# Mutations in a nanobody designed against GroES

The target was the bacterial co-chaperonin GroES.

Target sequence: MPRTKSETAKQVEVRPLGDRVLIRPLEETESMRGGLYIPDTAKEKPQQGEVLAVGPGRIEDGKRILMEVEVGQRVLYGKYTGSELTLNDEQLLFVRESEILAVVS

Starting nanobody, numbered sequentially: QVQLVESGGGLVRTGGSLRLSCAASGSTSSISALKWYRQAPGLQREWIATIYRYMAPEYASSVEGRFTGSRENEETVYLYLNNLEPEDTAVYYCEVRIAREGKSYWGQGTQVTVSS

Modelled complex:
Amino acid sequence: MPRTKSETAKQVEVRPLGDRVLIRPLEETESMRGGLYIPDTAKEKPQQGEVLAVGPGRIEDGKRILMEVEVGQRVLYGKYTGSELTLNDEQLLFVRESEILAVVS
Amino acid sequence: QVQLVESGGGLVRTGGSLRLSCAASGSTSSISALKWYRQAPGLQREWIATIYRYMAPEYASSVEGRFTGSRENEETVYLYLNNLEPEDTAVYYCEVRIAREGKSYWGQGTQVTVSS
């Protein structure tokens, strides 16, 4: 079943490594209509996103440090953080867990 | 808003197989994970599988190796039930949580009955 060709280019799996987290940004166009004011002069304004995939956690001194976020959560992160990528015509972002400021329910 | 409809349930003999579907409508592009649950008569609803948009599926130990989930597209997820036993008799539900809303949506359920 996993090798069927239907929409395979759009059905890619992602396994974040270490403490990396895959995020879908939830910026002004979709959920922020009329409610959020972000000053244009704030170059480092935080952003919101939805967690789409979570790594297993980094290993420190032979021990795995468990992740504090999980898929489906809404999180706040810094604007210029992470590495951008596109999957299935979605603009997504990898960040380190330490670059996530808060879980916003 | 999202609406979910399960289908594919039915009566099968022990050892048989079924394919369940969960069809979603509405704002489905925002769905990052879809969960399957089941509820046998007189018991609480039991989580059995999570089908992620970007990660490999996860399964409860009670069904791992026998049940397989897959995402067909943004609107349809399947759950393949193999080597069914009478203890798998239950109503099967799909559920999604929409992060932007902080809210879960459930389907109406589809009955699976496994006879000896």

All structures and binding effects described here came from computation rather than measurement.

## I31D

With I31D, the nanobody's predicted hold on GroES was essentially unchanged. In CDR1, Ile31 had only grazed target Arg24, whereas Asp31 made a backbone hydrogen bond to it. Binder Ser32 added packing and a backbone hydrogen bond with target Glu50, but binder Arg53 lost its salt bridge to target Glu90. These changes may have offset each other, and the starting sequence remained the working design.

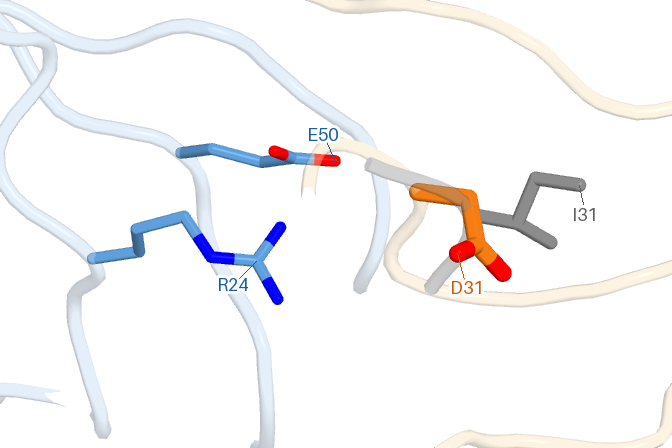
I31D near target Arg24 and Glu50, with the old side chain in gray, the new one in orange and target residues in blue. Here and below, any dashes link polar atoms that lie close in one sampled model; the description keeps to bonds found in a majority of the models.

## R53I

When R53I was made, the nanobody was predicted to bind better. Arg53, in CDR2, had formed a salt bridge with target Glu90 but also lay close to the like charge of target Arg24. Ile53 instead packed against target Leu52, and binder Arg71 gained contact with target Gln11. Relief of repulsion and a hydrophobic contact probably outweighed the lost salt bridge. This candidate became the working design.

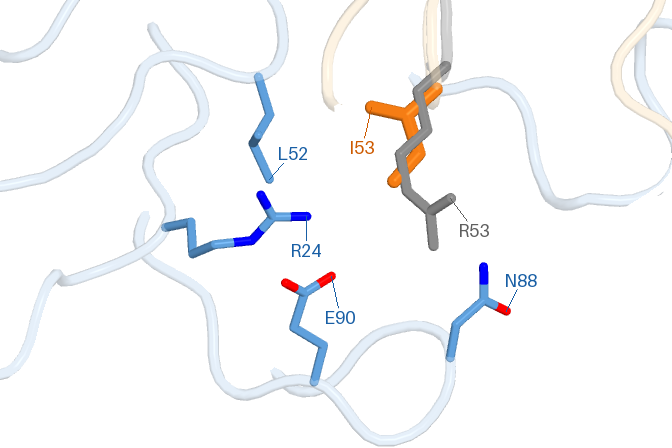
R53I with target Arg24, Leu52, Asn88 and Glu90.

## A33F+Y52S+A99R+R100P

The modelled interaction of A33F+Y52S+A99R+R100P was far weaker than that of the working design, with no reliable binding geometry. Previously, binder Tyr52 had rested on target Val71, which binder Ala33 grazed. In CDR3, Ala99 had packed against target Glu50, while Arg100 touched target Leu26 and made a backbone hydrogen bond to target Arg74. Enlarging both alanines, removing an aromatic ring and constraining the loop with proline could each have contributed. The set was discarded.

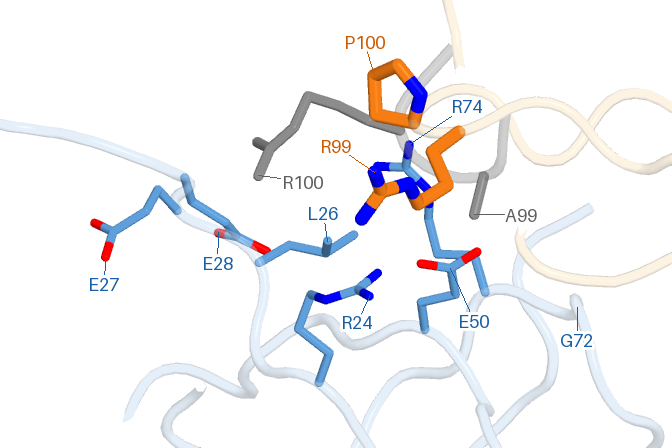
R100P and A99R with target residues including Leu26, Glu50 and Arg74.

## I53Y

Taken on its own, I53Y appeared to disfavor binding in the prediction. Tyr53 gave up the packing of Ile53 on target Leu52 and only brushed target Val12, while neighboring binder Tyr54 lost its packing on target Val14. Binder Ser32 picked up contact with Leu52, and binder Ser30 exchanged its backbone hydrogen bond to target Arg24 for a hydrogen bond to target Glu50. The ring seemed to fit this site less well than isoleucine, which was retained.

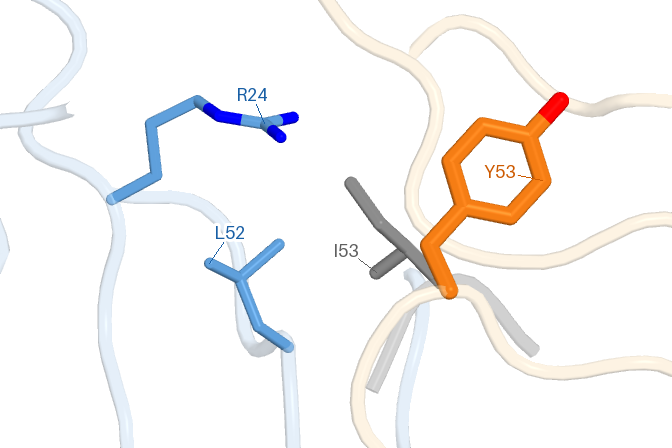
I53Y with target Arg24 and Leu52.

## S30T+Y52F+A56L+R100H

S30T+Y52F+A56L+R100H was predicted to be about as good a GroES binder as the working design. Binder Thr30 preserved the backbone hydrogen bond to target Arg24, and binder Phe52 still packed on target Val71, suggesting that the tyrosine hydroxyl was dispensable there. Binder Leu56 packed against target Glu13, which alanine had scarcely reached. Binder His100 kept contact with target Leu26 but lost the bond to target Arg74, and binder Arg71 left target Gln11. With no net gain, the set was not adopted.

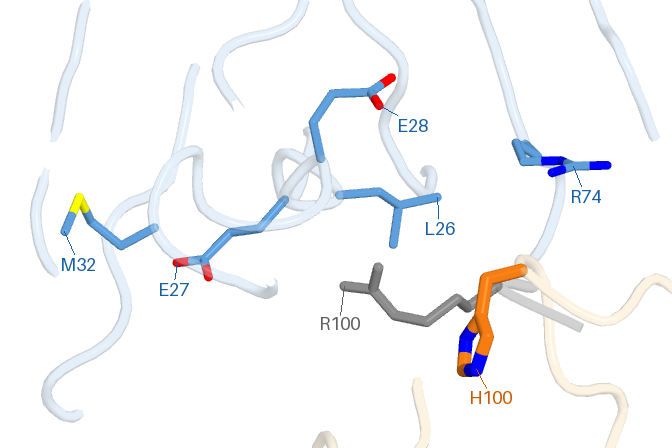
R100H with target residues including Leu26 and Arg74.

## S30W+Y52W+M55Y+R100H

With S30W+Y52W+M55Y+R100H, the computed hold on the target loosened sharply, and the complex could not be modelled with confidence. Large rings replaced binder Ser30 beside target Arg24, binder Tyr52 on target Val71 and binder Met55 on target Ala53. Because His100 had been tolerated in the preceding candidate, crowding by the other substitutions was the likelier cause, although none was isolated. The working design stood.

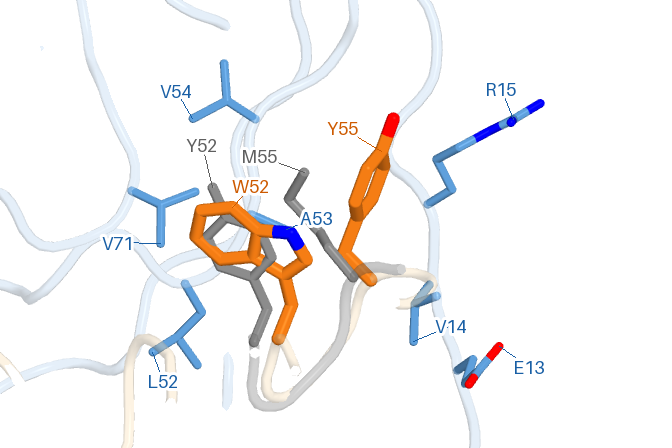
M55Y and Y52W with target residues including Leu52, Ala53 and Val71.

## S32T+I53S+M55F+A56P

When S32T+I53S+M55F+A56P was introduced, the nanobody was expected to bind much worse, and no dependable pose emerged. The mutations altered binder Ser32, which had hydrogen-bonded to target Glu50, and the CDR2 stretch facing target Leu52, Ala53 and Glu13. Serine removed hydrophobic surface at position 53, phenylalanine replaced a flexible methionine, and proline restricted the backbone. Their effects could not be separated, and none was kept.

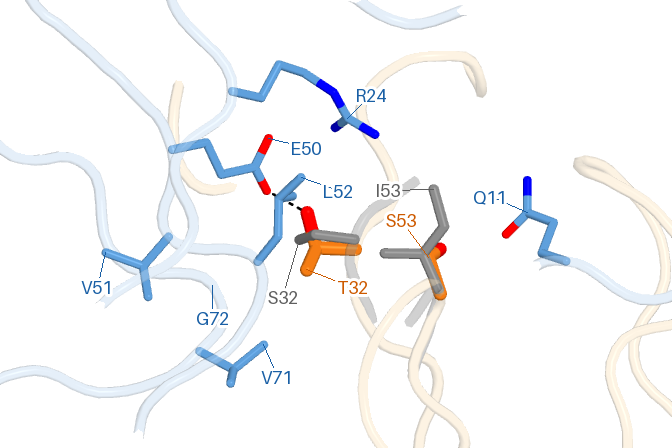
S32T and I53S with target residues including Arg24, Glu50 and Leu52.

## A99N

The predicted interaction of the A99N variant lost a great deal of strength against the working design. In CDR3, Ala99 had packed on target Glu50, whereas Asn99 lay against target Gly72 and hydrogen-bonded to its backbone. The nanobody shifted, and binder Ser30 lost its backbone hydrogen bond to target Arg24. The larger, polar side chain apparently formed its new bond at the expense of the overall fit, so alanine was retained.

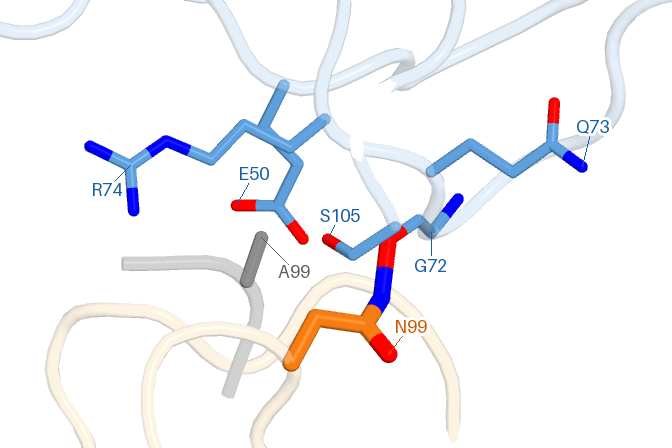
A99N with target residues including Glu50, Gly72 and Gln73.

## S30G+I53T+Y54L+A99L

Taken together, S30G+I53T+Y54L+A99L appeared to disfavor binding strongly in the model, leaving no credible docking arrangement. Binder Tyr54 had packed among target Val14, Leu22, Leu52, Leu87 and Leu92 and hydrogen-bonded to target Glu90. The set shrank this side chain, made binder position 53 more polar, added flexibility to CDR1 and enlarged binder Ala99 beside target Glu50. Any of these could have mattered, and the candidate was dropped.

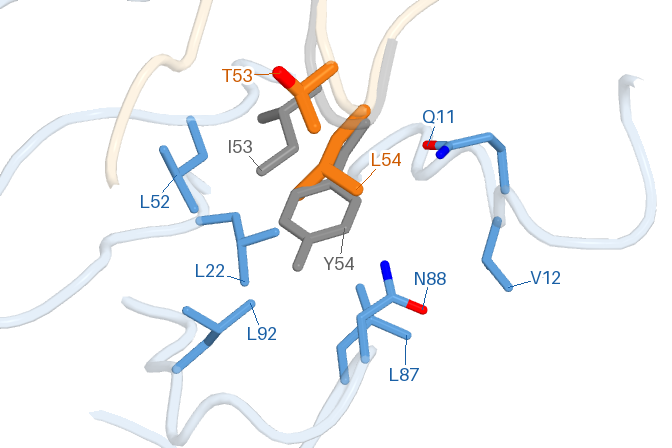
Y54L and I53T with target residues including Leu22, Leu52, Leu87 and Leu92.

## S32Q

The S32Q variant was predicted to be a far worse binder than the working design. Like serine, Gln32 in CDR1 hydrogen-bonded to target Glu50, but it packed on target Leu52 and Gly72, and the nanobody moved. Although binder Ala99 gained contact with target Gln73, binder Ser30, Ile53 and Arg71 lost their respective contacts with target Arg24, Leu52 and Gln11. The longer side chain probably displaced its neighbors, and serine stayed.

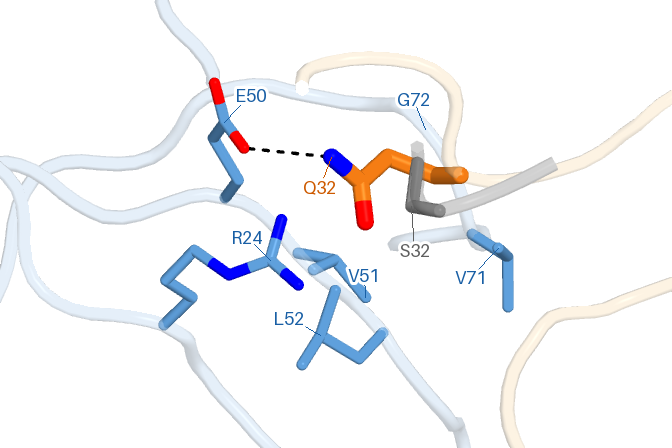
S32Q with target residues including Glu50, Leu52 and Gly72.

## S30E+S32Q+I53L+Y54R

With S30E+S32Q+I53L+Y54R, the modelled grip on GroES weakened greatly, and the nanobody's placement became uncertain. The set included Gln32, already unfavorable alone, and substituted a charged arginine for the binder tyrosine that had occupied the target's leucine-rich patch. Either was a plausible cause, so little could be learned about binder Glu30 or Leu53. The working design was kept.

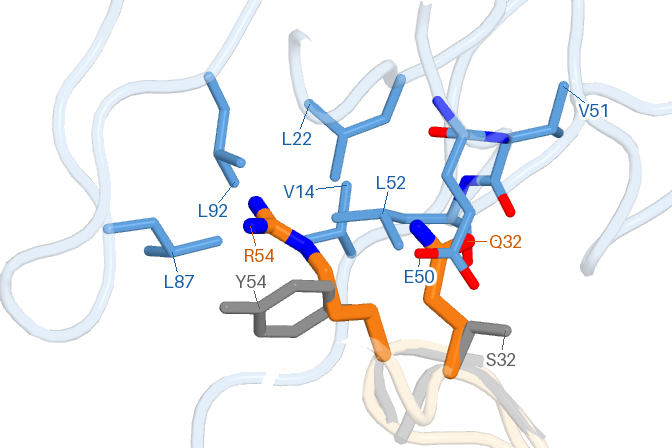
Y54R and S32Q, laid onto the earlier design's pose, with target residues including Val14, Glu50, Leu52 and Leu87.

## A33L+I53T+M55Q+R100S

When A33L+I53T+M55Q+R100S was made, the nanobody was predicted to bind worse, in a shifted pose. Binder Leu33 packed on target Val71, and binder Gln55 kept contact with target Ala53 while hydrogen-bonding to the backbone of target Val54. However, binder Thr53 lost target Leu52 and merely skimmed target Val12. Binder Ser100 kept the backbone bond to target Arg74 but not the packing on target Leu26, and binder Arg71 left target Gln11. The new contacts apparently did not repay these losses, and the set was rejected.

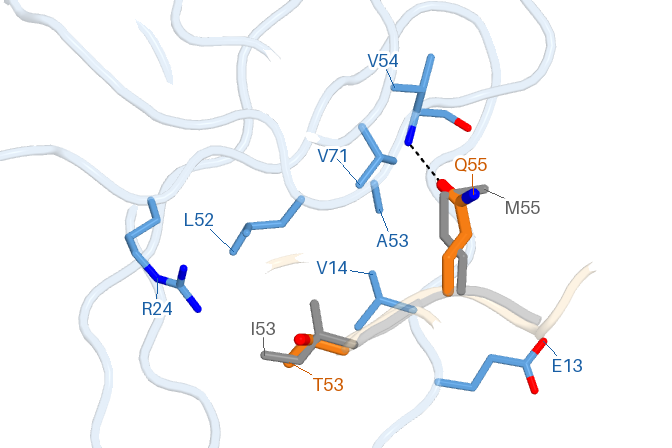
M55Q and I53T with target residues including Leu52, Ala53 and Val54.

## S32T+I53S+A56P+E58Q

The computed interaction of S32T+I53S+A56P+E58Q fell far below that of the working design. Binder Thr32 hydrogen-bonded to target Arg24 and Glu50 and packed on Glu50 and target Leu52, while binder Ser30 gained a hydrogen bond to Arg24. Binder Pro56 rested against target Arg15, and binder position 58 remained without a stable partner. Binder Ser53 lost the packing on Leu52, only grazing target Gln11 and Val12. That loss may have contributed, but the contacts did not explain so large a decline. The mutations were not carried forward.

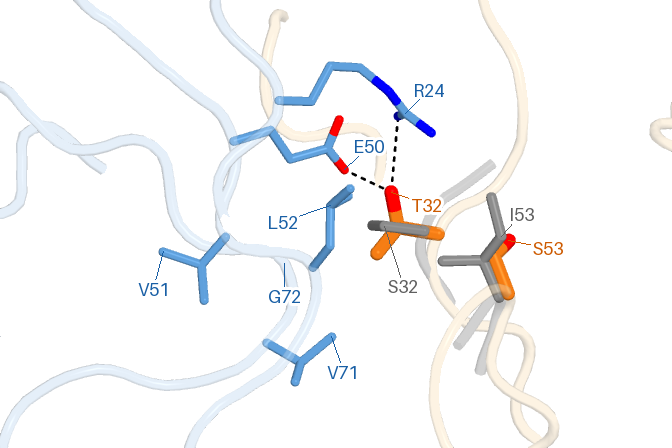
S32T and I53S with target residues including Arg24, Glu50 and Leu52.

## A33V+I53R+A56E+R100S

As a group, A33V+I53R+A56E+R100S appeared highly unfavorable for predicted binding, and no trustworthy complex was obtained. The set restored the binder arginine that had lain near target Arg24 and placed a glutamate where binder Ala56 had bordered target Glu13. Repulsion at both sites was plausible, although effects of binder Val33 and Ser100 could not be excluded. The working design was unchanged.

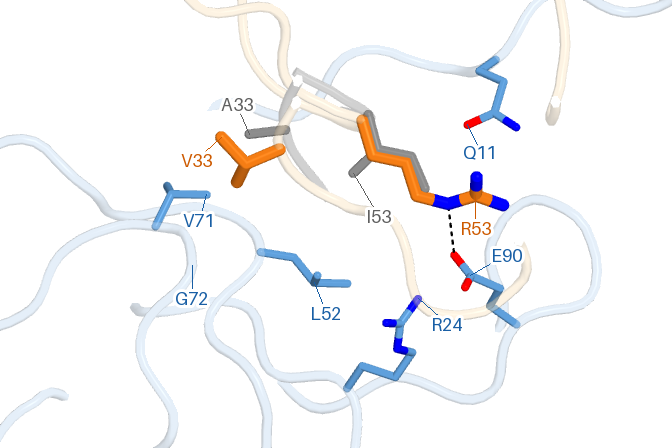
I53R and A33V with target residues including Arg24, Leu52, Val71 and Glu90.

## Y54L

The Y54L variant was predicted to be a worse binder than the working design. Binder Leu54 preserved the backbone-to-backbone hydrogen bond with target Val14 and still packed on target Val14, Leu52 and Leu87. It lost contact with target Leu22 and Leu92 and could not hydrogen-bond to target Glu90. Binder Ser30, Ile53 and Arg71 also lost their contacts. Hydrophobicity alone seemed insufficient without the reach and hydroxyl of tyrosine, which was retained.

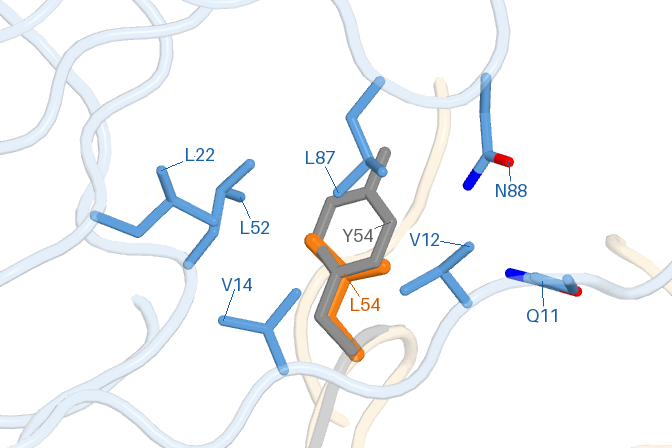
Y54L with target residues including Val14, Leu22, Leu52 and Leu87.

## S29N+S30R+R100S+S104T

With S29N+S30R+R100S+S104T, the predicted hold on the target tightened. In CDR1, Asn29 packed on target Arg24, where serine had made no persistent contact. Binder Arg30 kept the backbone hydrogen bond to Arg24, packed against target Asn88 and Glu90, and hydrogen-bonded to the Asn88 backbone. In CDR3, Ser100 still touched target Leu26 but lost the bond to target Arg74, and position 104 had no steady contact before or after. The broader CDR1 footprint was a likely source of the gain, although no mutation was isolated. This candidate became the working design.

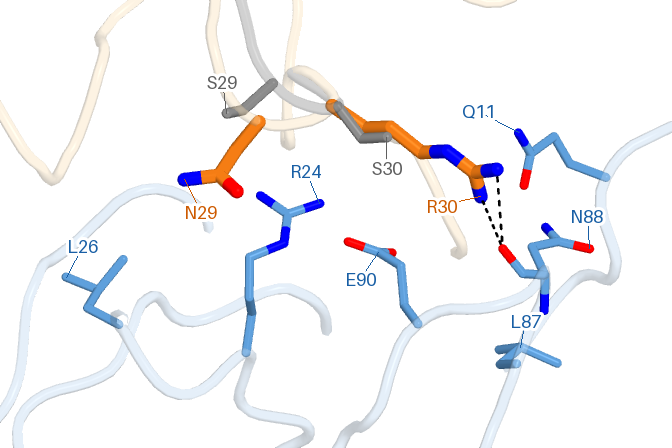
S30R and S29N with target residues including Arg24, Asn88 and Glu90.

## Final design and target preferences

The best design, S29N+S30R+R53I+R100S+S104T, was predicted to bind far better than the starting nanobody, with moderate confidence in its modelled interface.

Final sequence: QVQLVESGGGLVRTGGSLRLSCAASGSTNRISALKWYRQAPGLQREWIATIYIYMAPEYASSVEGRFTGSRENEETVYLYLNNLEPEDTAVYYCEVRIASEGKTYWGQGTQVTVSS

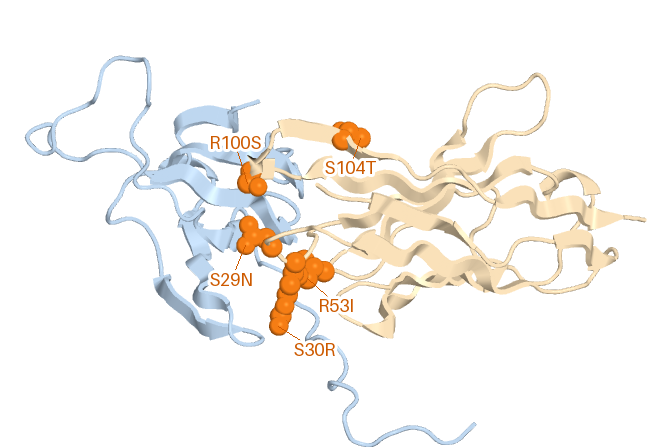
The final complex, with GroES in pale blue, the nanobody in pale orange and side chains that differ from the start as orange spheres.

The predictions favored a hydrophobic CDR2 core. Binder Tyr54 covered target Val14, Leu22, Leu52, Leu87 and Leu92 while hydrogen-bonding to Glu90, and isoleucine suited binder position 53 against target Leu52. An aromatic ring at binder position 52, either tyrosine or phenylalanine, lay on target Val71, and binder Met55 rested on target Ala53.

Around this core, the models preferred small residues at binder positions 32 and 99, both facing target Glu50. They also favored the set that extended binder Asn29 and Arg30 toward target Arg24, Asn88 and Glu90. Binder position 100, beside target Leu26, did not appear to require arginine.

The predictions argued against arginine or tyrosine at binder position 53, leucine at 54, glutamine at 32 and asparagine at 99. Small polar residues at 53 and several bulky aromatics added at once also fared poorly, though these were tested only in combinations.